Designing a Small Binder for a Streptomyces HEPN Domain Protein

An isoleucine, set among leucines and alanines on a largely helical surface, marks the site studied here. The target is a SAV-6107-like HEPN domain-containing protein from Streptomyces, and the binder is an 88-residue miniprotein. All structures and outcomes below are computed predictions, untested by experiment.

Target sequence: MTDRIPRPRKAAPQSNTPNPQAGAGKPTVTPPGVTALIAALGDDGVRRLGRQRRTPGAAGALADLVWSTACEADYLHAHLYRHADHLRDWLDALTTHPPAKGILPPLGHVADQYAARLVQQMSQLTLVLKIYQATLGTPGS

Starting binder: SLLKKFLNKGNAKFIKIVINYYKKEEENGGEEGSEEDEKIVDIILKEYLKSLGVSDPEIVEEVKEELKEIAKSESGKKIFEYIFKLAQ

The two are predicted to dock like this:
């Protein structure tokens, strides 16, 4: 049985675009949630986490919280990135075609909200990982 | 209450894990606790409260007993679920 990289619940689109070309000249974007899991637990630890989510009881609930917290971080990051990408495309179109008027993109405060939530979510992921590692007997400070 | 103060300062999902453990223990007449799960729940509570600046063992034990009382009563469970939704 192979455990795979954690994936978000329903909210994440299933990405069929393994990125052989990272979006036509865009900067590389790494998902911060799964990156933090791998950094803290290693690839084997992430696979183990995925199996633990299915155990009943407090151990499984904690593992699921780690997993879902990371997935939510990646969900928030993807929305922030998509919103920024749309804004960039819209601004680029304005500089190429002098305007039809004058509708600014509506969504600056939405990007701020996703960014604030993402920062908060990454702080939560740090705490959840610390607690999870404490239950494994992993030395923290 | 003491618990309400802590719910507004942190990730209440840890407290939900703890309450759900005690609720399941109570539904089974208190006889079915995995020794491993009980140890995990104690670690979760201790470390979560520590992250909020609470390390005094007597206070940690007070919160633990309050959570057990919430888990025993139907009105306590409803009150916690309401507070948890507001903390989201």
């Amino acid at each position: 049985m192979t455990d795979r990289i954690p994936r978000p619940r329903k909210a994440a689109p299933q990405s069929n675009t393994p990125n052989p070309q990272a979006g036509a000249g865009k900067p590389t974007v790494t998902p911060p949630g799964v990156t933090a899991l791998i950094a803290a637990l290693g690839d084997d630890g992430v696979r183990r986490l995925g199996r633990q989510r299915r155990t009943p009881g407090a151990a499984g609930a904690l593992a699921d919280l780690v997993w879902s917290t990371a997935c939510e971080a990646d969900y928030l990051h993807a929305h922030l990135y998509r919103h920024a990408d749309h804004l960039r495309d819209w601004l680029d179109a304005l500089t190429t075609h002098p305007p039809a008027k004058g509708i600014l993109p509506p969504l600056g405060h939405v990007a701020d909200q996703y960014a604030a939530r993402l920062v908060q979510q990454m702080s939560q992921l740090t705490l959840v990982l610390k607690i999870y590692q404490a239950t494994l007997g992993t030395p923290g400070s | 209450s003491l618990l309400k103060k802590f719910l507004n300062k942190g990730n209440a999902k840890f407290i939900k894990i703890v309450i759900n453990y005690y609720k399941k223990e109570e539904e089974n007449g208190g006889e079915e606790g995995s020794e491993e799960d009980e140890k995990i729940v104690d670690i979760i509570l201790k470390e979560y409260l520590k992250s909020l600046g609470v390390s005094d063992p007597e206070i940690v034990e007070e919160v633990k007993e309050e959570l057990k009382e919430i888990a025993k009563s139907e009105s306590g469970k409803k009150i916690f679920e309401y507070i948890f939704k507001l903390a989201q």

That isoleucine is target I131. Binder helix 2 lays K13, F14 and I17 against target L65, with F14 also reaching L127, V128 and I131. Helix 3 runs from D37, beside target A58, to S51, beside target L127. Each mutant is made from the best design so far and compared with it.

1. Carrying G10T, the binder is predicted to bind about as well as the starting design. This loop glycine has no steady contact, while threonine rests against target Q124. Small gains elsewhere come with the loss of binder S51's contact with target L127. G10 stays.

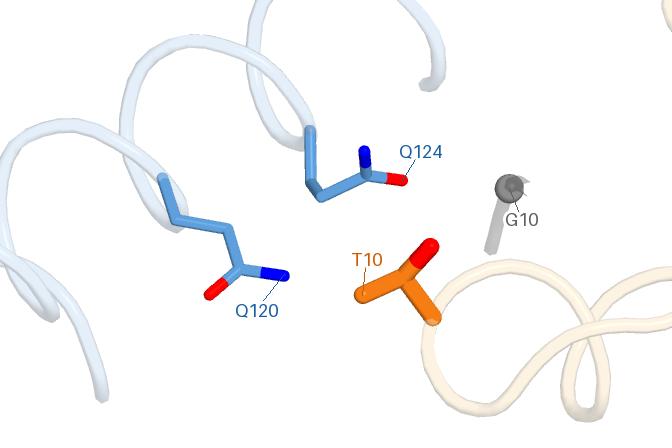
G10T near target Q120 and Q124, with the old residue in gray, the new in orange and the target's in blue. Here and below, any dashes link polar atoms that lie close in one sampled model; a bond that most other predictions lack is treated as absent in the text.

2. I44A+E47D versus the best design so far: the predicted advantage goes to the existing design. In helix 3, I44 packs against target L62 and I131, whereas alanine only grazes I131 and T135. D47 forms a salt bridge with target K130, but binder F14 loses much of its packing. The new charge pair apparently cannot repay the lost hydrophobic contact.

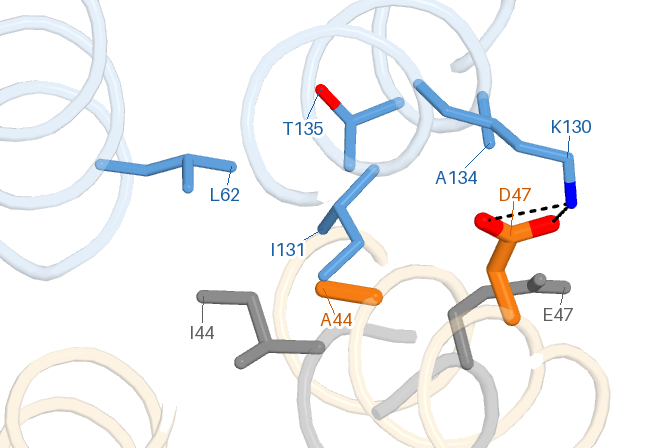
I44A+E47D with target L62, K130, I131, A134 and T135.

3. I17L+I43L+E47Y is thought to leave the binder far less able to bind. L17 keeps target A61 but loses A58 and L65, and L43 keeps T135 but loses A134. Y47 spreads across target K130, I131 and A134. Leucine branches differently from isoleucine and may fit less well, though no single change can be blamed.

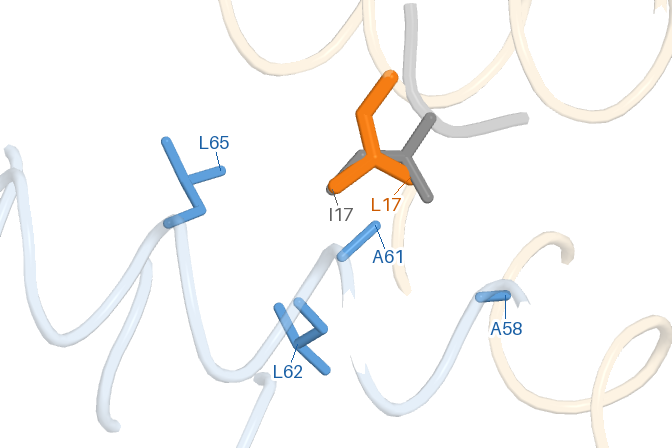
I17L with target A58, A61, L62 and L65.

4. I40Y greatly weakens predicted binding. Tyrosine keeps the isoleucine's contacts with target A58, A59 and T135, adds L62 and hydrogen-bonds to T135. However, binder D37 loses its hydrogen bond to the target's A58 backbone, and binder I17 leaves target L65. The bulky ring probably gains its contacts by displacing its neighbors.

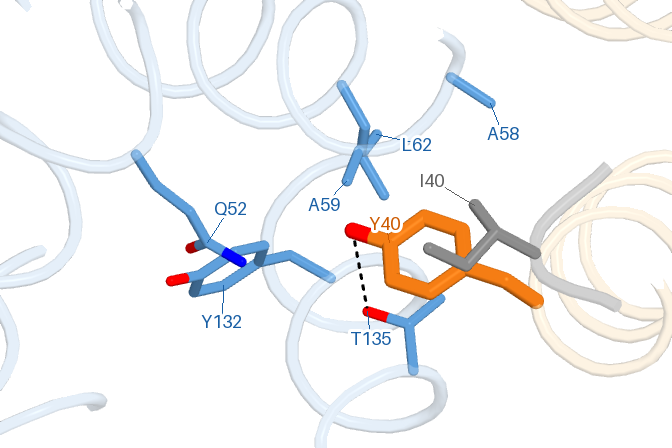
I40Y with target A58, A59, L62 and T135.

5. If you make I44K+E47D, predicted binding drops sharply. The mutant has no reliable placement on the target, so its contacts cannot be read. A plausible cause is the charged lysine, put where isoleucine meets the nonpolar target residues L62 and I131, though D47 may contribute.

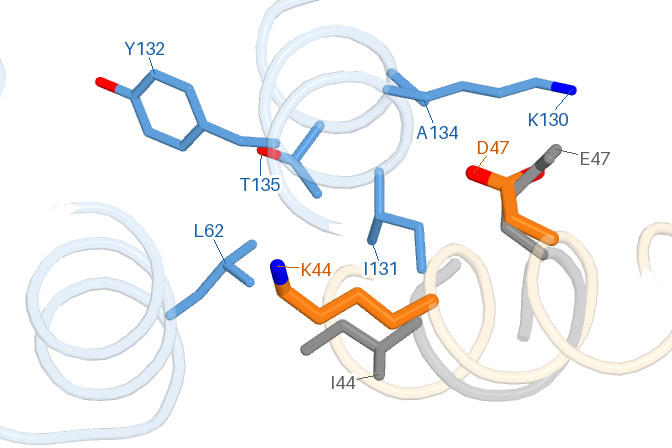
I44K+E47D, laid onto the earlier pose, with target L62, K130 and I131.

6. Per the model, I40T+E47I probably boosts affinity. The compact T40 keeps target A58 and A59 and reaches L62 in place of T135. I47 packs on target K130 as well as I131, plausibly suiting that greasy surface better than glutamate does. Binder Y21 and E36 also gain contacts, with target A58 and A59 respectively. Both changes are carried forward and share the credit.

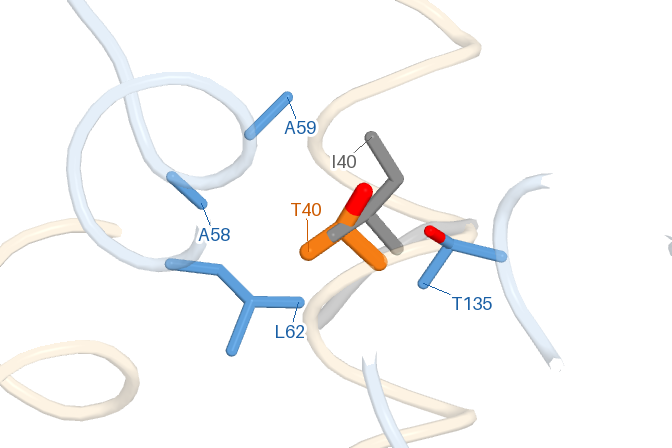
I40T with target A58, A59, L62 and T135.

7. Carrying F14Y+E36P, the binder is predicted to bind far worse than the best design so far, and no dependable complex emerges. Tyrosine brings a hydroxyl to the nonpolar patch F14 occupies, while proline replaces a contact with target A59 and may distort helix 3. Either could be responsible.

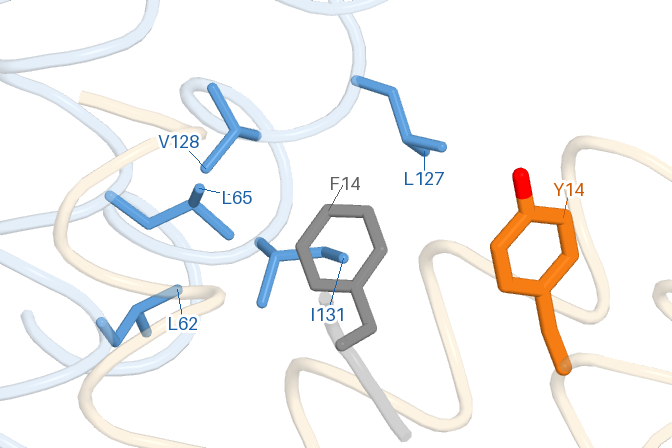
F14Y, laid onto the earlier pose, with target L65, L127, V128 and I131.

8. D37Q+I47T versus the best design so far: a large predicted advantage to the existing design. D37 hydrogen-bonds to the backbone of target A58 and A59, at the start of a helix, where a short, negative side chain is typically favored. Glutamine loses these bonds and merely brushes the area. T47 still meets target K130 and I131, so position 37 is the likelier cause.

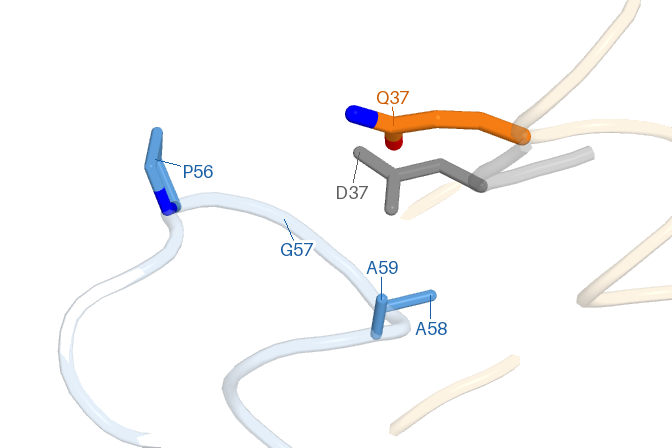
D37Q with target P56, G57, A58 and A59.

9. F14L is thought to leave the binder better able to bind. Leucine touches the same target residues as phenylalanine: L65, L127, V128 and I131. With no new contact to explain the gain, we can only infer that the smaller side chain fits more comfortably. L14 is carried forward.

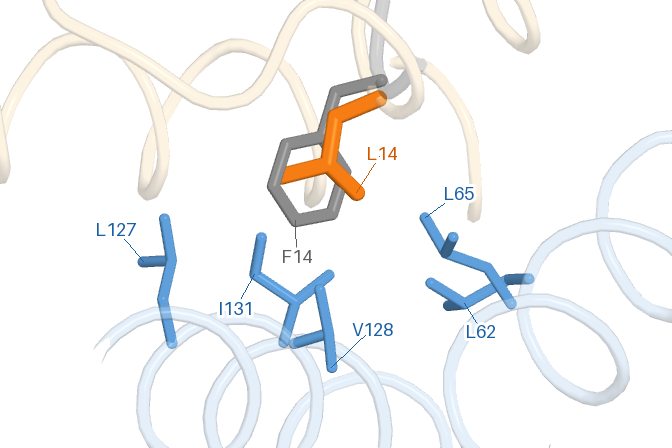
F14L with target L62, L65, L127, V128 and I131.

10. G10T, now tried alongside L14, leaves predicted binding essentially unchanged. Threonine again touches target Q124 where glycine makes no steady contact. This peripheral contact seems to be worth little, and G10 stays.

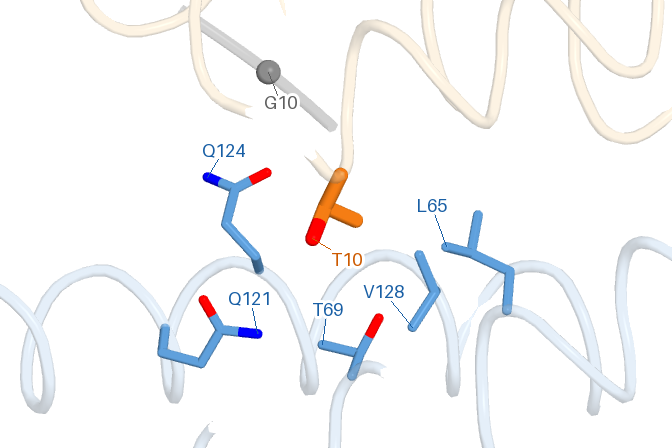
G10T with target Q121, Q124 and V128.

11. If you make K13R+S51D, predicted binding stays about level. Arginine keeps the lysine's packing on target L65 and adds a hydrogen bond to S68 and a salt bridge with E72. D51 sits more firmly on target L127 than serine does. Such polar bonds compete with water, which may explain the tie. Neither change is kept.

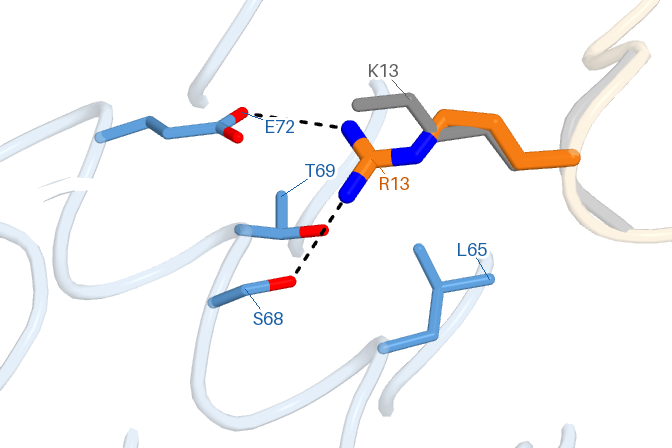
K13R with target L65, S68, T69 and E72.

12. Per the model, L14N+I47A+Y48W probably lowers affinity a great deal, leaving no trustworthy pose. Asparagine puts a polar group in the leucine's hydrophobic seat, and alanine shortens the side chain covering target K130 and I131. Tryptophan adds bulk where Y48 only skims target L127 and I131. Their effects cannot be separated.

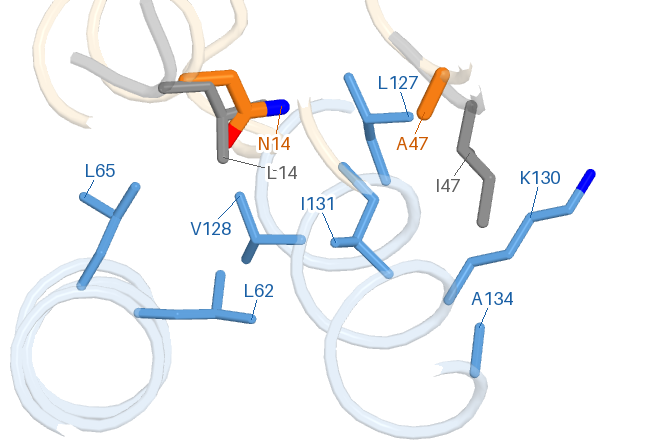
L14N+I47A, laid onto the earlier pose, with target L65, L127, V128, K130 and I131.

13. Carrying N11S+L14Q+I44V, the binder is predicted to bind far worse, and it shifts on the target. Of the leucine's partners, Q14 retains only target V128. V44 still meets target I131 and adds L62, while S11, like N11, makes only glancing contact. Polarity at position 14 is again the leading suspect.

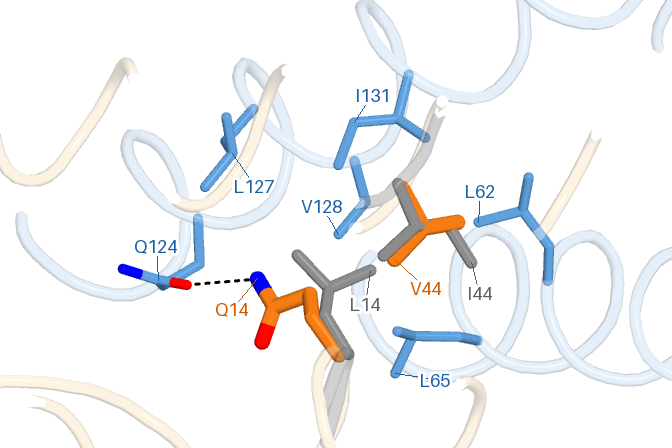
L14Q+I44V with target L62, L65, L127, V128 and I131.

14. K50A versus the best design so far: a predicted tie. Neither lysine nor alanine at this helix 3 position holds a steady contact with the target, so there is little to gain or lose. K50 stays.

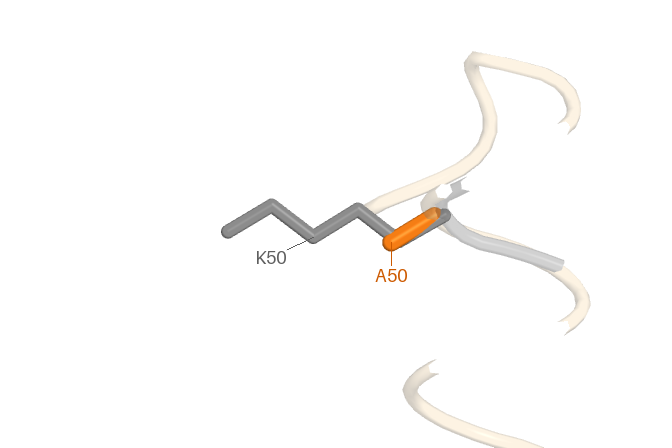
K50A, with no target residue close enough to draw.

15. N11V is thought to leave the binder about as able to bind. The loop asparagine lightly touches target Q124 and V128, and valine lightly touches L127. One marginal contact seems as good as another, and N11 stays.

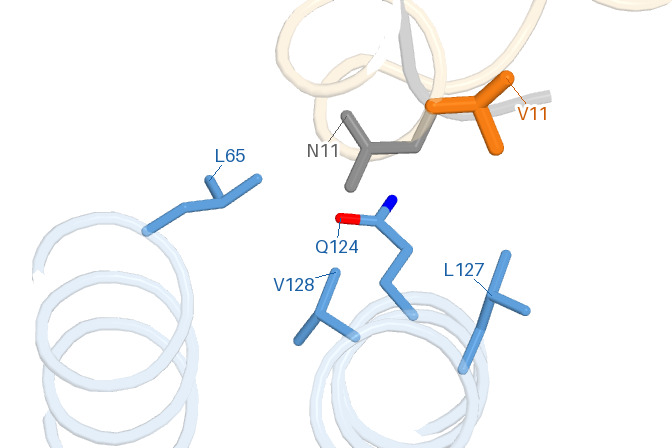
N11V with target Q124, L127 and V128.

16. I15L+E38K+I70G strengthens predicted binding. These positions lie in helices 2, 3 and 4, and none touches the target steadily before or after. The contacts do not explain the gain, which might come from the binder's own fold. All three changes are carried forward.

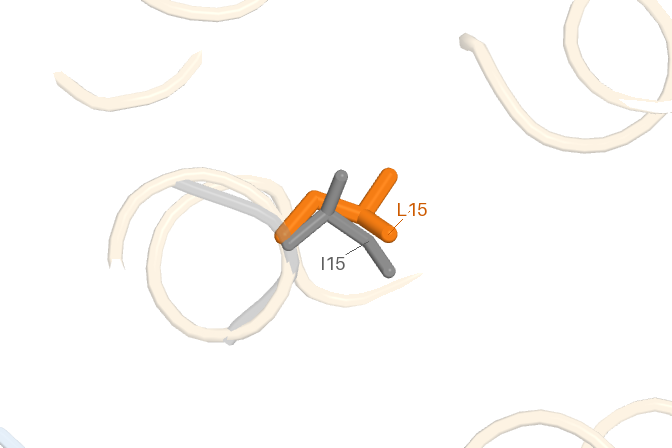
I15L, with no target residue close enough to draw.

17. If you make I17F+K39E+I44F, predicted binding goes down. F44 reaches target L62 and L65 as well as I131, but F17 loses A58, and position 39 stays marginal. Binder K13 and L14 both lose target L65, and L14 also loses I131. The two rings probably crowd out packing that was already there.

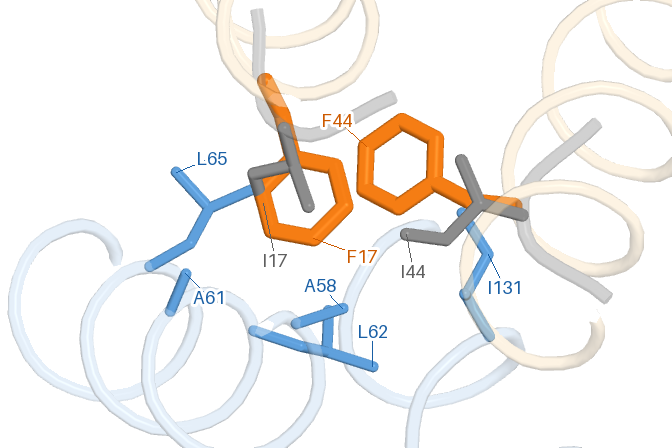
I17F+I44F with target A58, A61, L62, L65 and I131.

The best design overall is mutant 16, which carries F14L+I15L+E38K+I40T+E47I+I70G relative to the start. It is predicted to bind far better than the starting binder, with a confidently modelled interface.

Final binder: SLLKKFLNKGNAKLLKIVINYYKKEEENGGEEGSEEDKKTVDIILKIYLKSLGVSDPEIVEEVKEELKEGAKSESGKKIFEYIFKLAQ

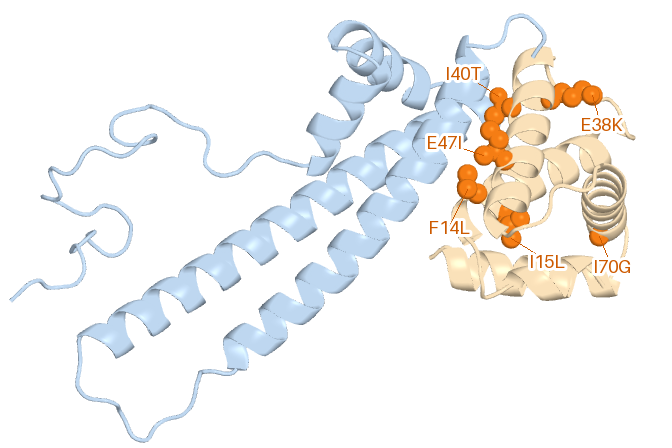
The final complex, with the target pale blue, the binder pale orange and the changed side chains as orange spheres.

The predictions favor a binder that covers the target's nonpolar patch with medium-sized aliphatic side chains. Binder position 14 does best with leucine, against target L65, L127, V128 and I131. Isoleucines at 17, 43, 44 and 47 extend the cover from target A58 and L62 to K130, I131 and T135. Position 40 favors a compact residue such as threonine, and aspartate at 37 anchors the binder to the backbone of target A58 and A59. Apart from those at 14 and 40, these preferences rest on mutants with several changes.

The predictions disfavor tyrosine at 40 and, less certainly, rings at 17 and 44, polar groups at 14, a small or charged residue at 44, and the loss of D37. Binder positions 10, 11, 13, 50 and 51 tolerate the changes tried, but added contacts around the rim bring no predicted gain. A new contact seems to help only if the central packing and the backbone hydrogen bonds survive it.